# Reshaping a nanobody interface with topoisomerase II

The starting design was a 123-residue nanobody, modelled against a sequence from a gammaproteobacterial topoisomerase II, possibly a single domain of the protein.

Target: MSNQTLIVDLQISADDYLLHYQGHVKQVSCVSRDGRRVQFPTKILQPFVTRSGIHGVFAIEFDRENRFVSIKRLA

Starting design: QVQLQESGGGLVQAGSSLRLACAATGSSFTLTYIGWYRQAPGKQRGMVAIITGEGGTDYADSVKGRFTISRDNAKNTVYLQMNSLKPEDTATYYCHAVYDLPRDGITLELEYWGQGTQVTVSS

Here is the predicted structure of the unmutated complex.
């Protein structure tokens, strides 16, 4: 109730995620399924990286001050 | 891939002028802004001046009226004209560029830094 969960669809190729390892990516911006704008650092995606990059549907939880709390893969 | 190359630094006396240049080469990413940061030993890196892709400018309070940022689109080069230099301006000056990389459903915000050029202002 006090935290918010936003559902986002992410498709980040392996080549684009390589930019993160090279130190060039500050943040990712996207629009959640309910239309809200979401920004977060790429490092929170690290547990979900595969050889083909990052692909899936994710739930990202923020607290009332819009600070990152957690991320979970849904699909 | 984006590369930023600074030039124009040096050792000068207080009251002198210098002109820094940053040549940007690489990808056709959409430029959000490009400009200059500086860092003196023991201090945090701080913004000096930026210019947006649309030509808007912003300056640190400490350099307003003395420094001017400009961009030559034909050469993909940004300049920092530094007039009335003070010893407090002594620092390594870094070119900094931020780009947007749009993809399907997301945008990656990218940043690049140059290697830095030394400006030393003696009293």
């Amino acid at each position: 109730m006090s935290n918010q969960t936003l559902i986002v669809d992410l498709q980040i190729s392996a080549d684009d995620y390589l930019l993160h390892y090279q130190g060039h990516v500050k943040q990712v911006s996207c629009v959640s399924r309910d239309g809200r704008r979401v920004q977060f650092p790429t490092k929170i995606l690290q547990p979900f990286v595969t050889r083909s990059g990052i692909h899936g549907v994710f739930a990202i939880e923020f607290d009332r001050e819009n600070r990152f709390v957690s991320i979970k893969r849904l699909a | 891939q984006v590369q930023l190359q600074e030039s124009g630094g040096g050792l000068v006396q207080a009251g002198s002028s210098l002109r820094l240049a940053c040549a940007a080469t690489g990808s056709s990413f959409t430029l959000t802004y490009i400009g200059w940061y500086r860092q003196a030993p023991g201090k945090q890196r701080g913004m000096v001046a930026i210019i947006t892709g649309e030509g808007g400018t912003d300056y640190a309070d400490s350099v307003k009226g003395r420094f001017t940022i400009s961009r030559d689109n034909a050469k993909n080069t940004v300049y920092l004209q530094m007039n009335s230099l003070k010893p407090e301006d002594t620092a390594t000056y870094y070119c900094h560029a931020v780009y947007d990389l749009p993809r399907d459903g997301i945008t990656l915000e990218l940043e690049y830094w140059g290697q830095g050029t030394q400006v030393t202002v003696s009293s």

All structures and binding outcomes here are computed predictions, with no affinity measurements behind them. Numbering runs sequentially along each chain rather than following an antibody scheme.

The nanobody sat on the target through CDR3. Its T107, E109 and E111 made backbone hydrogen bonds along target H24 to S29, where a loop runs into a strand. Between them, I106 packed against target I12, V28 and C30, L108 against D16 and V28, and L110 against L19 and V25. At either end, R103 formed a salt bridge with the target's helical D16, and Y112 rested on target H24.

Each variant was built on, and compared with, the best design so far, called the working design. Substitutions always refer to the nanobody.

## 1. L108R/Y112Q

In CDR3, L108 had packed against target D16 and V28, and Y112 against H24. The predicted effect of replacing both was strongly negative, and no reliable binding pose emerged. Putting a charge beside V28 and removing the aromatic ring from H24 could each have cost nonpolar packing.

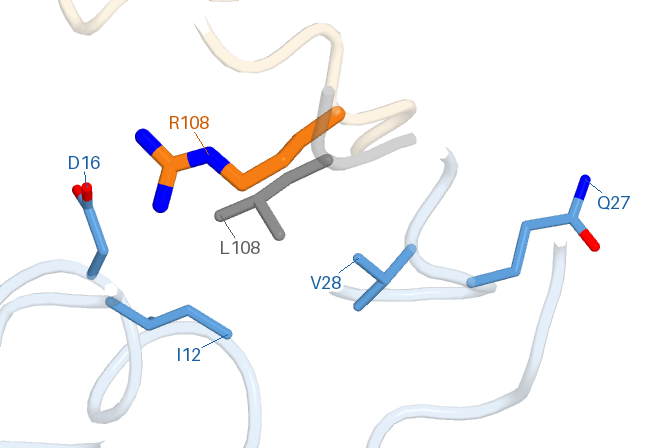
L108R laid onto the earlier pose near target I12, D16, Q27 and V28, with the old side chain gray, the new one orange and target residues blue. Each close-up shows one of several predicted models, with close polar atoms joined by dashes; the text follows the consensus of the predictions, so the two can differ.

## 2. G56S/G105L/I106V

G56 in CDR2 had no steady contact. In CDR3, G105 only grazed target S29, C30 and V31, while I106 packed against I12, V28 and C30. The combination was computed to be favorable and became the working design.

L105 now lay against D9 and Q11 on a target strand, V106 retained only V28, and S56 stayed clear. R103 lost its packing against target D16 but kept the salt bridge. Leucine covering surface that glycine could not reach is a plausible explanation, though it was not tested alone.

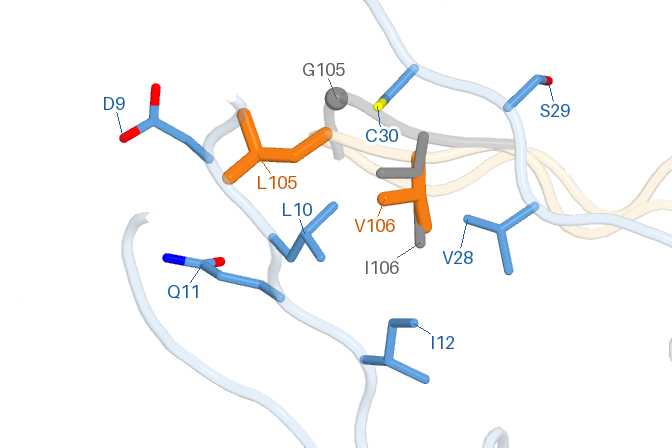
I106V and G105L beside target D9 to I12 and V28 to C30.

## 3. L105F/T107S/E111D/Y112P

L105 had covered target D9 and Q11, and T107 had paired with the S29 backbone. E111 had bonded to target H24 and packed against K26, with Y112 also on H24. This set was computed to be highly unfavorable, leaving the pose uncertain. Proline removes the ring at 112 and restricts the backbone next to the H24 bonds, making it one suspect among several.

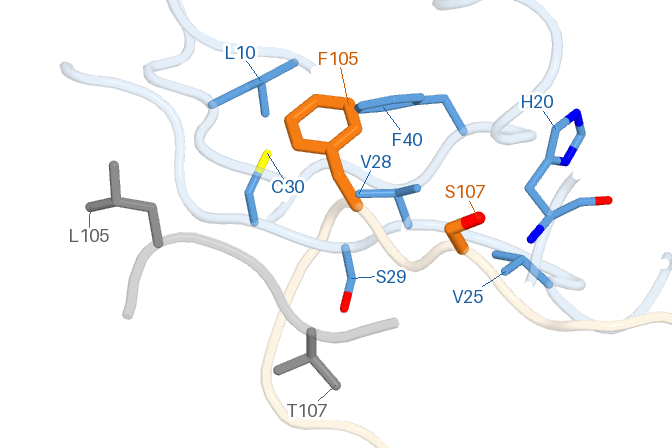
L105F and T107S laid onto the earlier pose near target L10, V28, S29 and C30.

## 4. Y33S/L101Q/E109F/Y112P

Y33 in CDR1 had brushed target K26, and L101 in CDR3 had brushed D16 and L19. E109 had both backbone bonds and packing with target K26 and Q27, while Y112 lay on H24. The predicted effect was sharply negative, with no dependable pose. Besides the proline, losing an acidic side chain beside the target's lysine may have hurt.

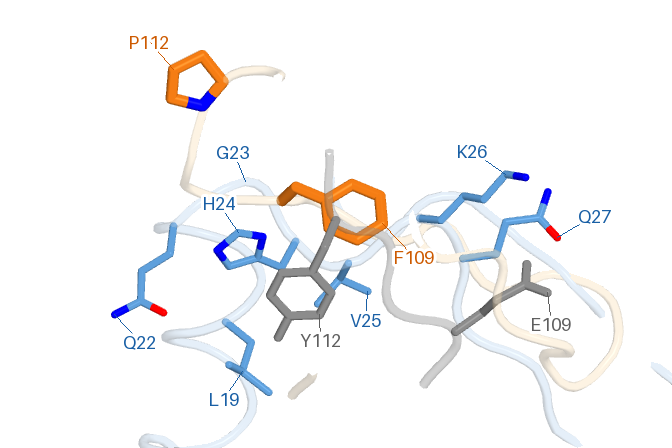
E109F and Y112P laid onto the earlier pose near target L19 and Q22 to Q27.

## 5. Y33S/E109F/L110V/E111P

Y33 had grazed target K26, E109 had engaged K26 and Q27, L110 had packed against L19 and V25, and E111 had held H24 and K26. Together the substitutions were computed to be very unfavorable, and the complex could not be modelled with confidence. Proline lacks a backbone NH and may have disrupted the pairing at 111, while valine reaches less far than leucine.

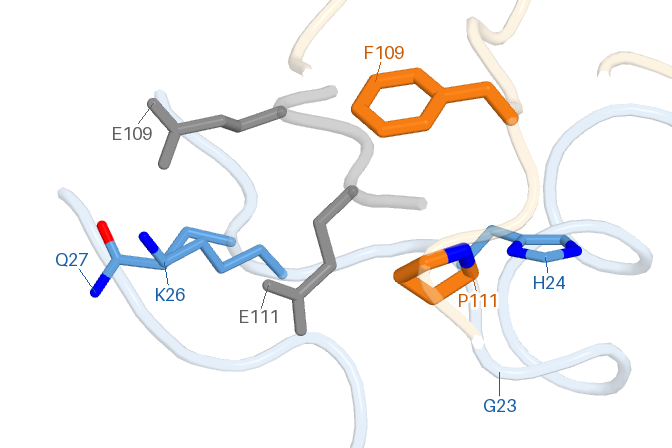
E109F and E111P laid onto the earlier pose near target G23, H24, K26 and Q27.

## 6. F29Y/I34M/D104P

None of F29 and I34 in CDR1 or D104 in CDR3 had steadily touched the target. The predicted effect was neutral, so the working design stayed. Y29 just reached target L19, the other new residues remained clear, and E109 gained a hydrogen bond to target Q27. These peripheral changes apparently mattered little in sum.

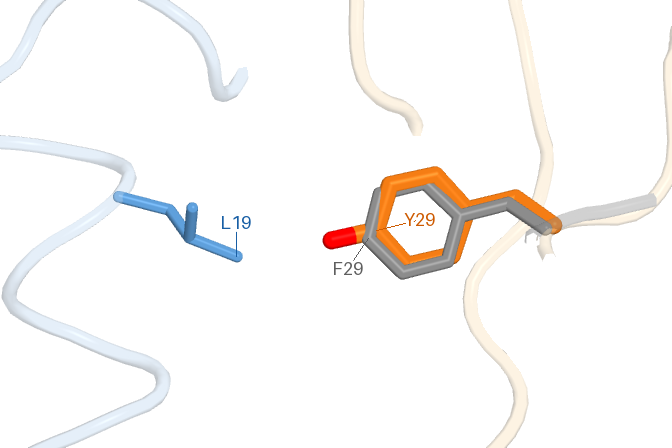
F29Y beside target L19.

## 7. Y33W/E109H/L110F/Y112W

Y33 had lightly touched target K26, E109 had engaged K26 and Q27, L110 had covered L19 and V25, and Y112 had met H24. A large negative effect was predicted, without a trustworthy pose. So many bulky rings may have crowded the paired backbones, but no single substitution could be blamed.

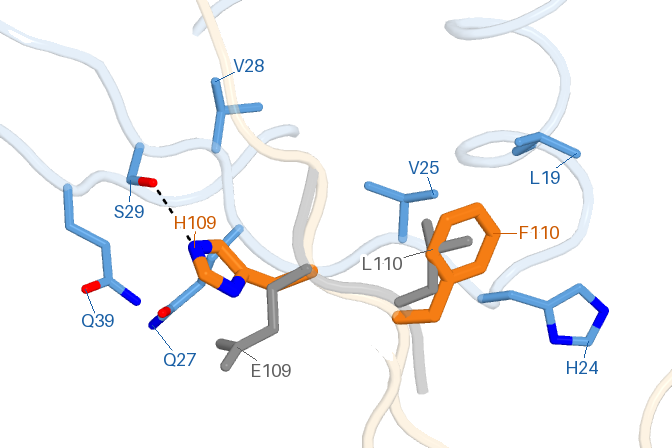
E109H and L110F near target L19, H24, V25 and Q27.

## 8. R103G/V106R

R103 had supplied the salt bridge to target D16, and V106 had packed against V28. This pair was computed to be strongly unfavorable, and no convincing pose remained. Glycine cannot make the salt bridge, and arginine at 106 probably brought too much length and charge to a nonpolar site.

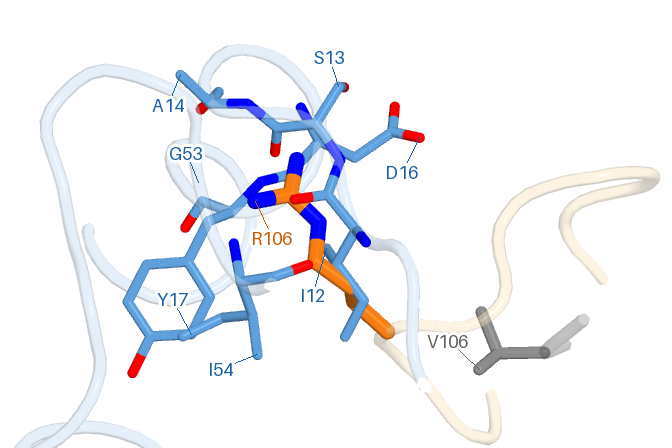
V106R laid onto the earlier pose near target I12, A14, D16 and Y17.

## 9. L101N/R103A/E111Q

L101 had skimmed target D16 and L19, R103 had paired with D16, and E111 had contacted H24 and K26. The predicted effect was heavily negative, with the binding mode unresolved. Like variant 8, this one removed R103, suggesting that the salt bridge mattered, although neutralizing E111 beside target K26 could also have contributed.

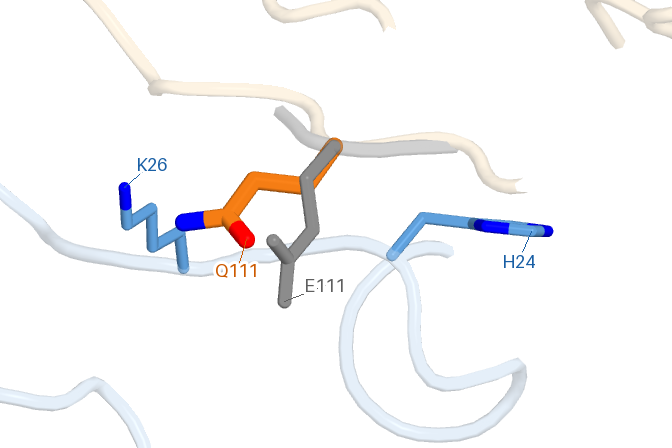
E111Q laid onto the earlier pose beside target H24 and K26.

## 10. Y33S/D104P

Y33 had only a glancing contact with target K26, and D104 had no steady partner. The predicted effect was positive, and both substitutions entered the working design.

Neither new residue steadily touched the target, so contacts did not explain the gain. Proline may have stiffened CDR3, but it had also been part of the neutral variant 6. The result suggested that Y33S was not the main problem in variants 4 and 5.

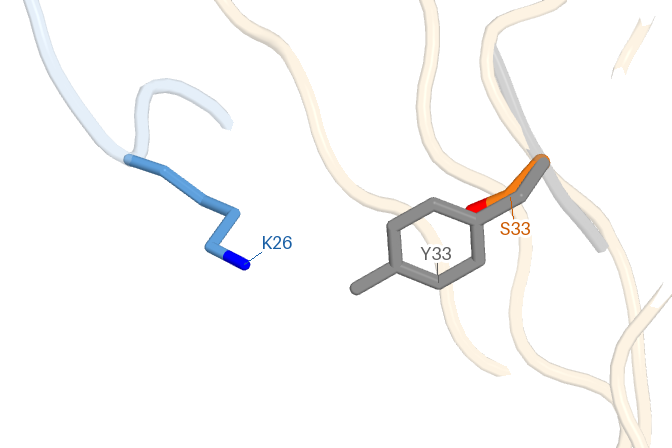
Y33S near target K26.

## 11. T32K/I34M/V106I/T107I

T32 and I34 in CDR1 had no steady contacts. V106 had packed against target V28, and T107 had bonded through its backbone to both the backbone and side chain of S29. The variant was computed to be unfavorable.

K32 and M34 stayed clear, and I106 regained target I12 and C30, but I107 kept only the backbone pairing with S29. Extra packing did not ensure a gain, perhaps because threonine suited the polar S29 better.

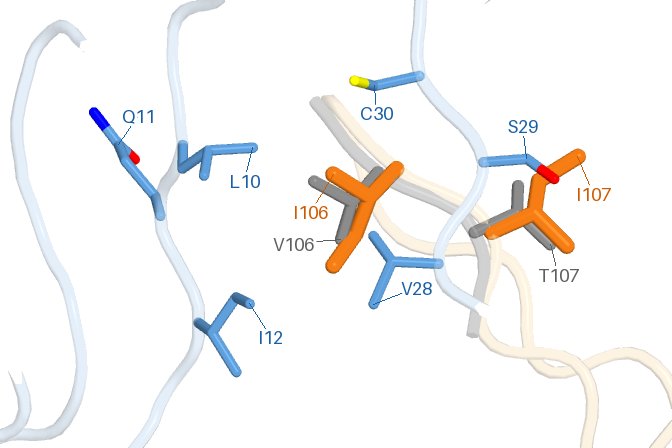
V106I and T107I beside target L10 to I12 and V28 to C30.

## 12. L105I/Y112F

L105 had rested on target D9 and Q11, and Y112 on H24. For these conservative substitutions, the predicted effect was negative. I105 kept its partners and added target L10, while F112 still packed against H24. The contacts offered no clear cause, though isoleucine's branching near the backbone or the missing tyrosine hydroxyl might have mattered.

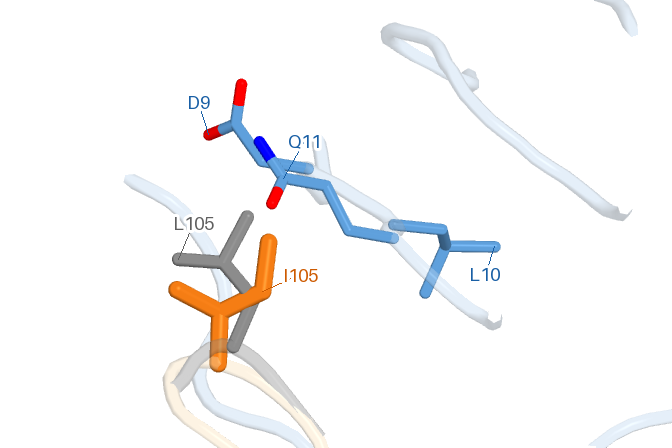
L105I beside target D9, L10 and Q11.

## 13. L105R/T107W/L108V

L105 had packed against target D9 and Q11, T107 had bonded to S29, and L108 had spanned D16, V25 and V28. The trio was computed to be highly unfavorable.

R105 left its old partners to hydrogen-bond with the target V31 backbone. W107 kept the backbone pairing and spread over target S29, C30 and V31, but lost the bond to the S29 side chain. V108 retained only V25, and V106 also lost V28. The new contacts probably could not repay the loss of packing around target V28.

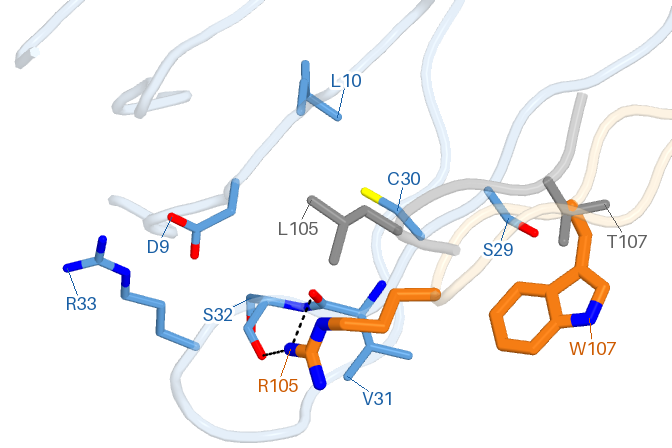
L105R and T107W near target D9, L10 and S29 to R33.

## 14. F29Y/T32K/P102T/Y112W

F29 and T32 in CDR1 and P102 in CDR3 had lacked steady contacts, whereas Y112 had packed against target H24. This combination was computed to be favorable and was adopted as the working design.

W112 packed against both target L19 and H24 and hydrogen-bonded to H24. Y29 grazed L19, while K32 and T102 stayed clear. V106 gained target I12, though L108 lost its packing against D16 and E109 its packing against Q27. The broad indole ring, with its NH donor, was the likeliest contributor. Its presence in variant 7 suggests that the accompanying substitutions caused that loss.

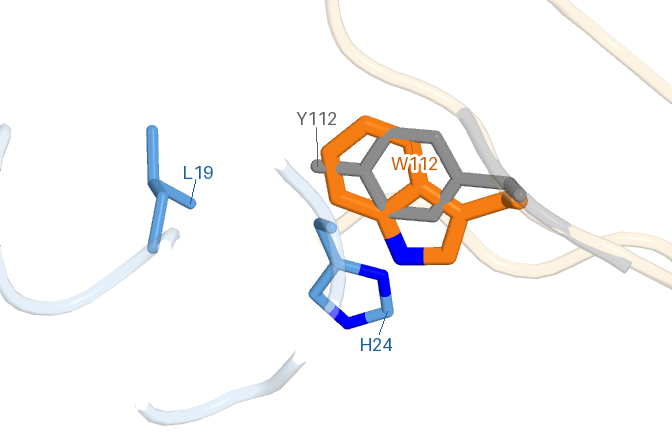
Y112W beside target L19 and H24.

## 15. L101A/L105E/E111D

L101 had by now packed against target D16, L105 against D9 and Q11, and E111 against K26 while bonding to H24. The predicted effect came out negative.

A101 lost contact, E105 kept only target D9, and D111 preserved the glutamate's contacts. L108 regained target D16, but V106 lost I12. Reduced packing and like charges meeting at D9 were plausible costs.

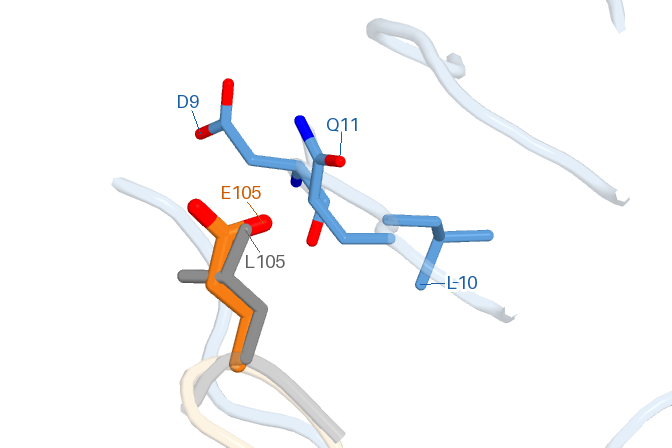
L105E beside target D9, L10 and Q11.

## 16. L105V/L108N/E111D

L105 had covered target D9 and Q11, L108 had rested on V28, and E111 had engaged H24 and K26. The computed result was very unfavorable, with no reliable pose. Since D111 had kept its contacts in variant 15, suspicion fell on the shortened side chain at 105 and especially on polar asparagine beside target V28.

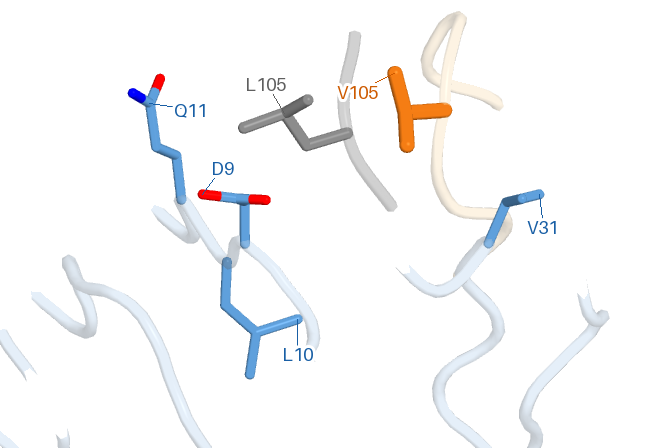
L105V laid onto the earlier pose near target D9, L10, Q11 and V31.

## 17. V98A/L101M/L105Y/V106T

Within CDR3, V98 had grazed target K26, L101 had packed against D16, L105 against D9 and Q11, and V106 against I12 and V28. A negative effect was predicted.

A98 lost contact, M101 added target L19, and Y105 kept the leucine's partners. T106 held I12 and bonded to the Q11 backbone but lost V28. Elsewhere, L108 gained target I12 and D16, and E109 bonded to Q27. The many new contacts left the result hard to explain, though a hydroxyl may have suited the nonpolar site at 106 poorly.

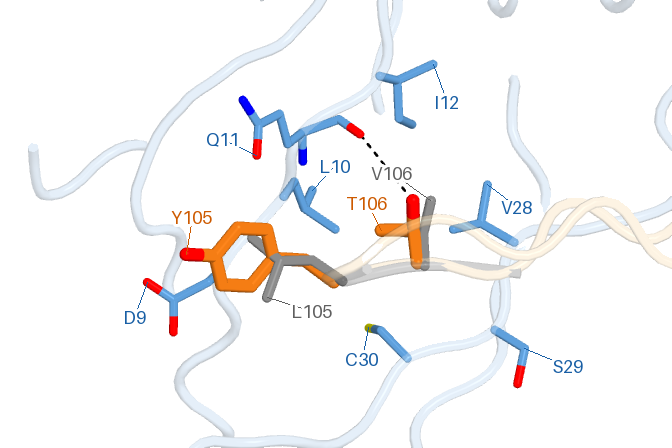
V106T and L105Y beside target D9 to I12 and V28 to C30.

## 18. E109L/W112T

E109 had paired with the backbone of target K26 and Q27 and packed against K26. W112 had covered target L19 and H24, bonding to the latter. The pair was computed to be strongly unfavorable.

L109 engaged only target Q27, and T112 had no steady contact. L110 lost target L19 and E111 its packing against K26, although L108 regained D16. This end of CDR3 appeared to loosen without the ring and the acidic side chain.

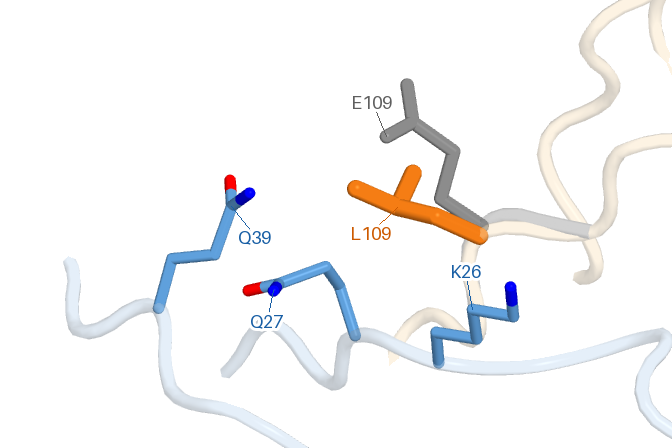
E109L near target K26, Q27 and Q39.

## 19. T107I/W112Y

T107 had paired with the target S29 backbone, and W112 had engaged L19 and H24. The predicted effect was negative. I107 kept the pairing, while Y112 packed against H24 but lost both the hydrogen bond and L19. That supported a role for tryptophan, although T107I had also appeared in the unfavorable variant 11 and might share the blame.

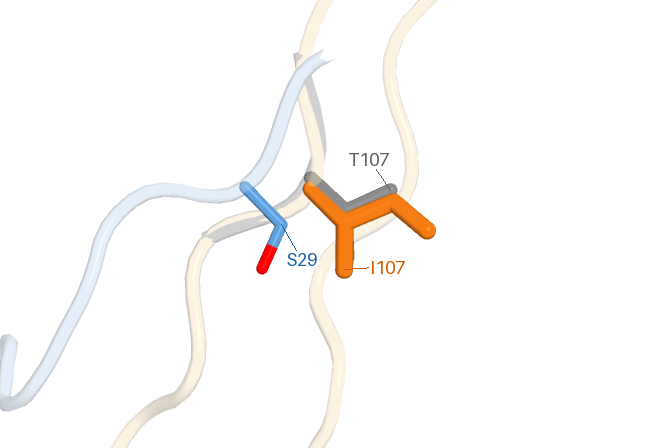
T107I beside target S29.

## The resulting design

Variant 14 was the best overall, with a confidently modelled interface and predicted binding far better than the start. It carried F29Y/T32K/Y33S/G56S/P102T/D104P/G105L/I106V/Y112W.

Final design: QVQLQESGGGLVQAGSSLRLACAATGSSYTLKSIGWYRQAPGKQRGMVAIITGEGSTDYADSVKGRFTISRDNAKNTVYLQMNSLKPEDTATYYCHAVYDLTRPLVTLELEWWGQGTQVTVSS

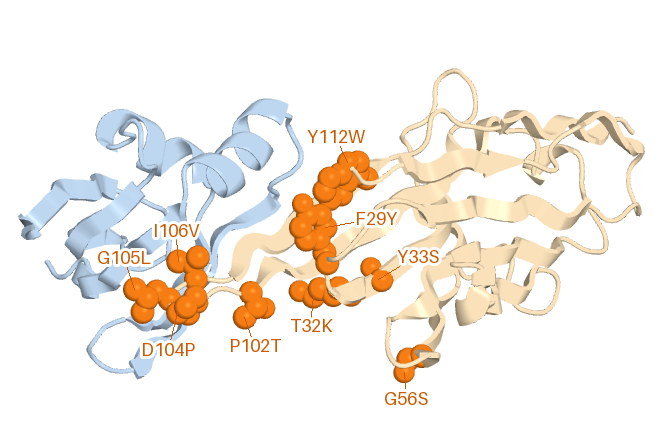
The whole final complex, with the target pale blue, the nanobody pale orange and side chains that differ from the start as orange spheres.

## What this target wants from a binder

The predictions favor an extended CDR3 whose backbone at 107, 109 and 111 pairs with target S29, Q27, K26 and H24. Along it, they favor threonine at 107 and glutamates at 109 and 111 beside the target's lysine. The packing is best supplied by aliphatic side chains: leucine at 105 on target D9 and Q11, valine at 106 on I12 and V28, leucine at 108 on V28, and leucine at 110 on L19 and V25. At one end, R103 and L101 meet target D16, and at the other, tryptophan at 112 spans L19 and H24.

The predictions disfavor polar or charged residues at 106 and 108, proline at 111 or 112, loss of the R103 salt bridge, loss of the acid at 109, and a non-aromatic residue at 112. Extra contacts alone did not ensure better predicted binding. Because every variant combined substitutions, these preferences remain inferences from recurring patterns.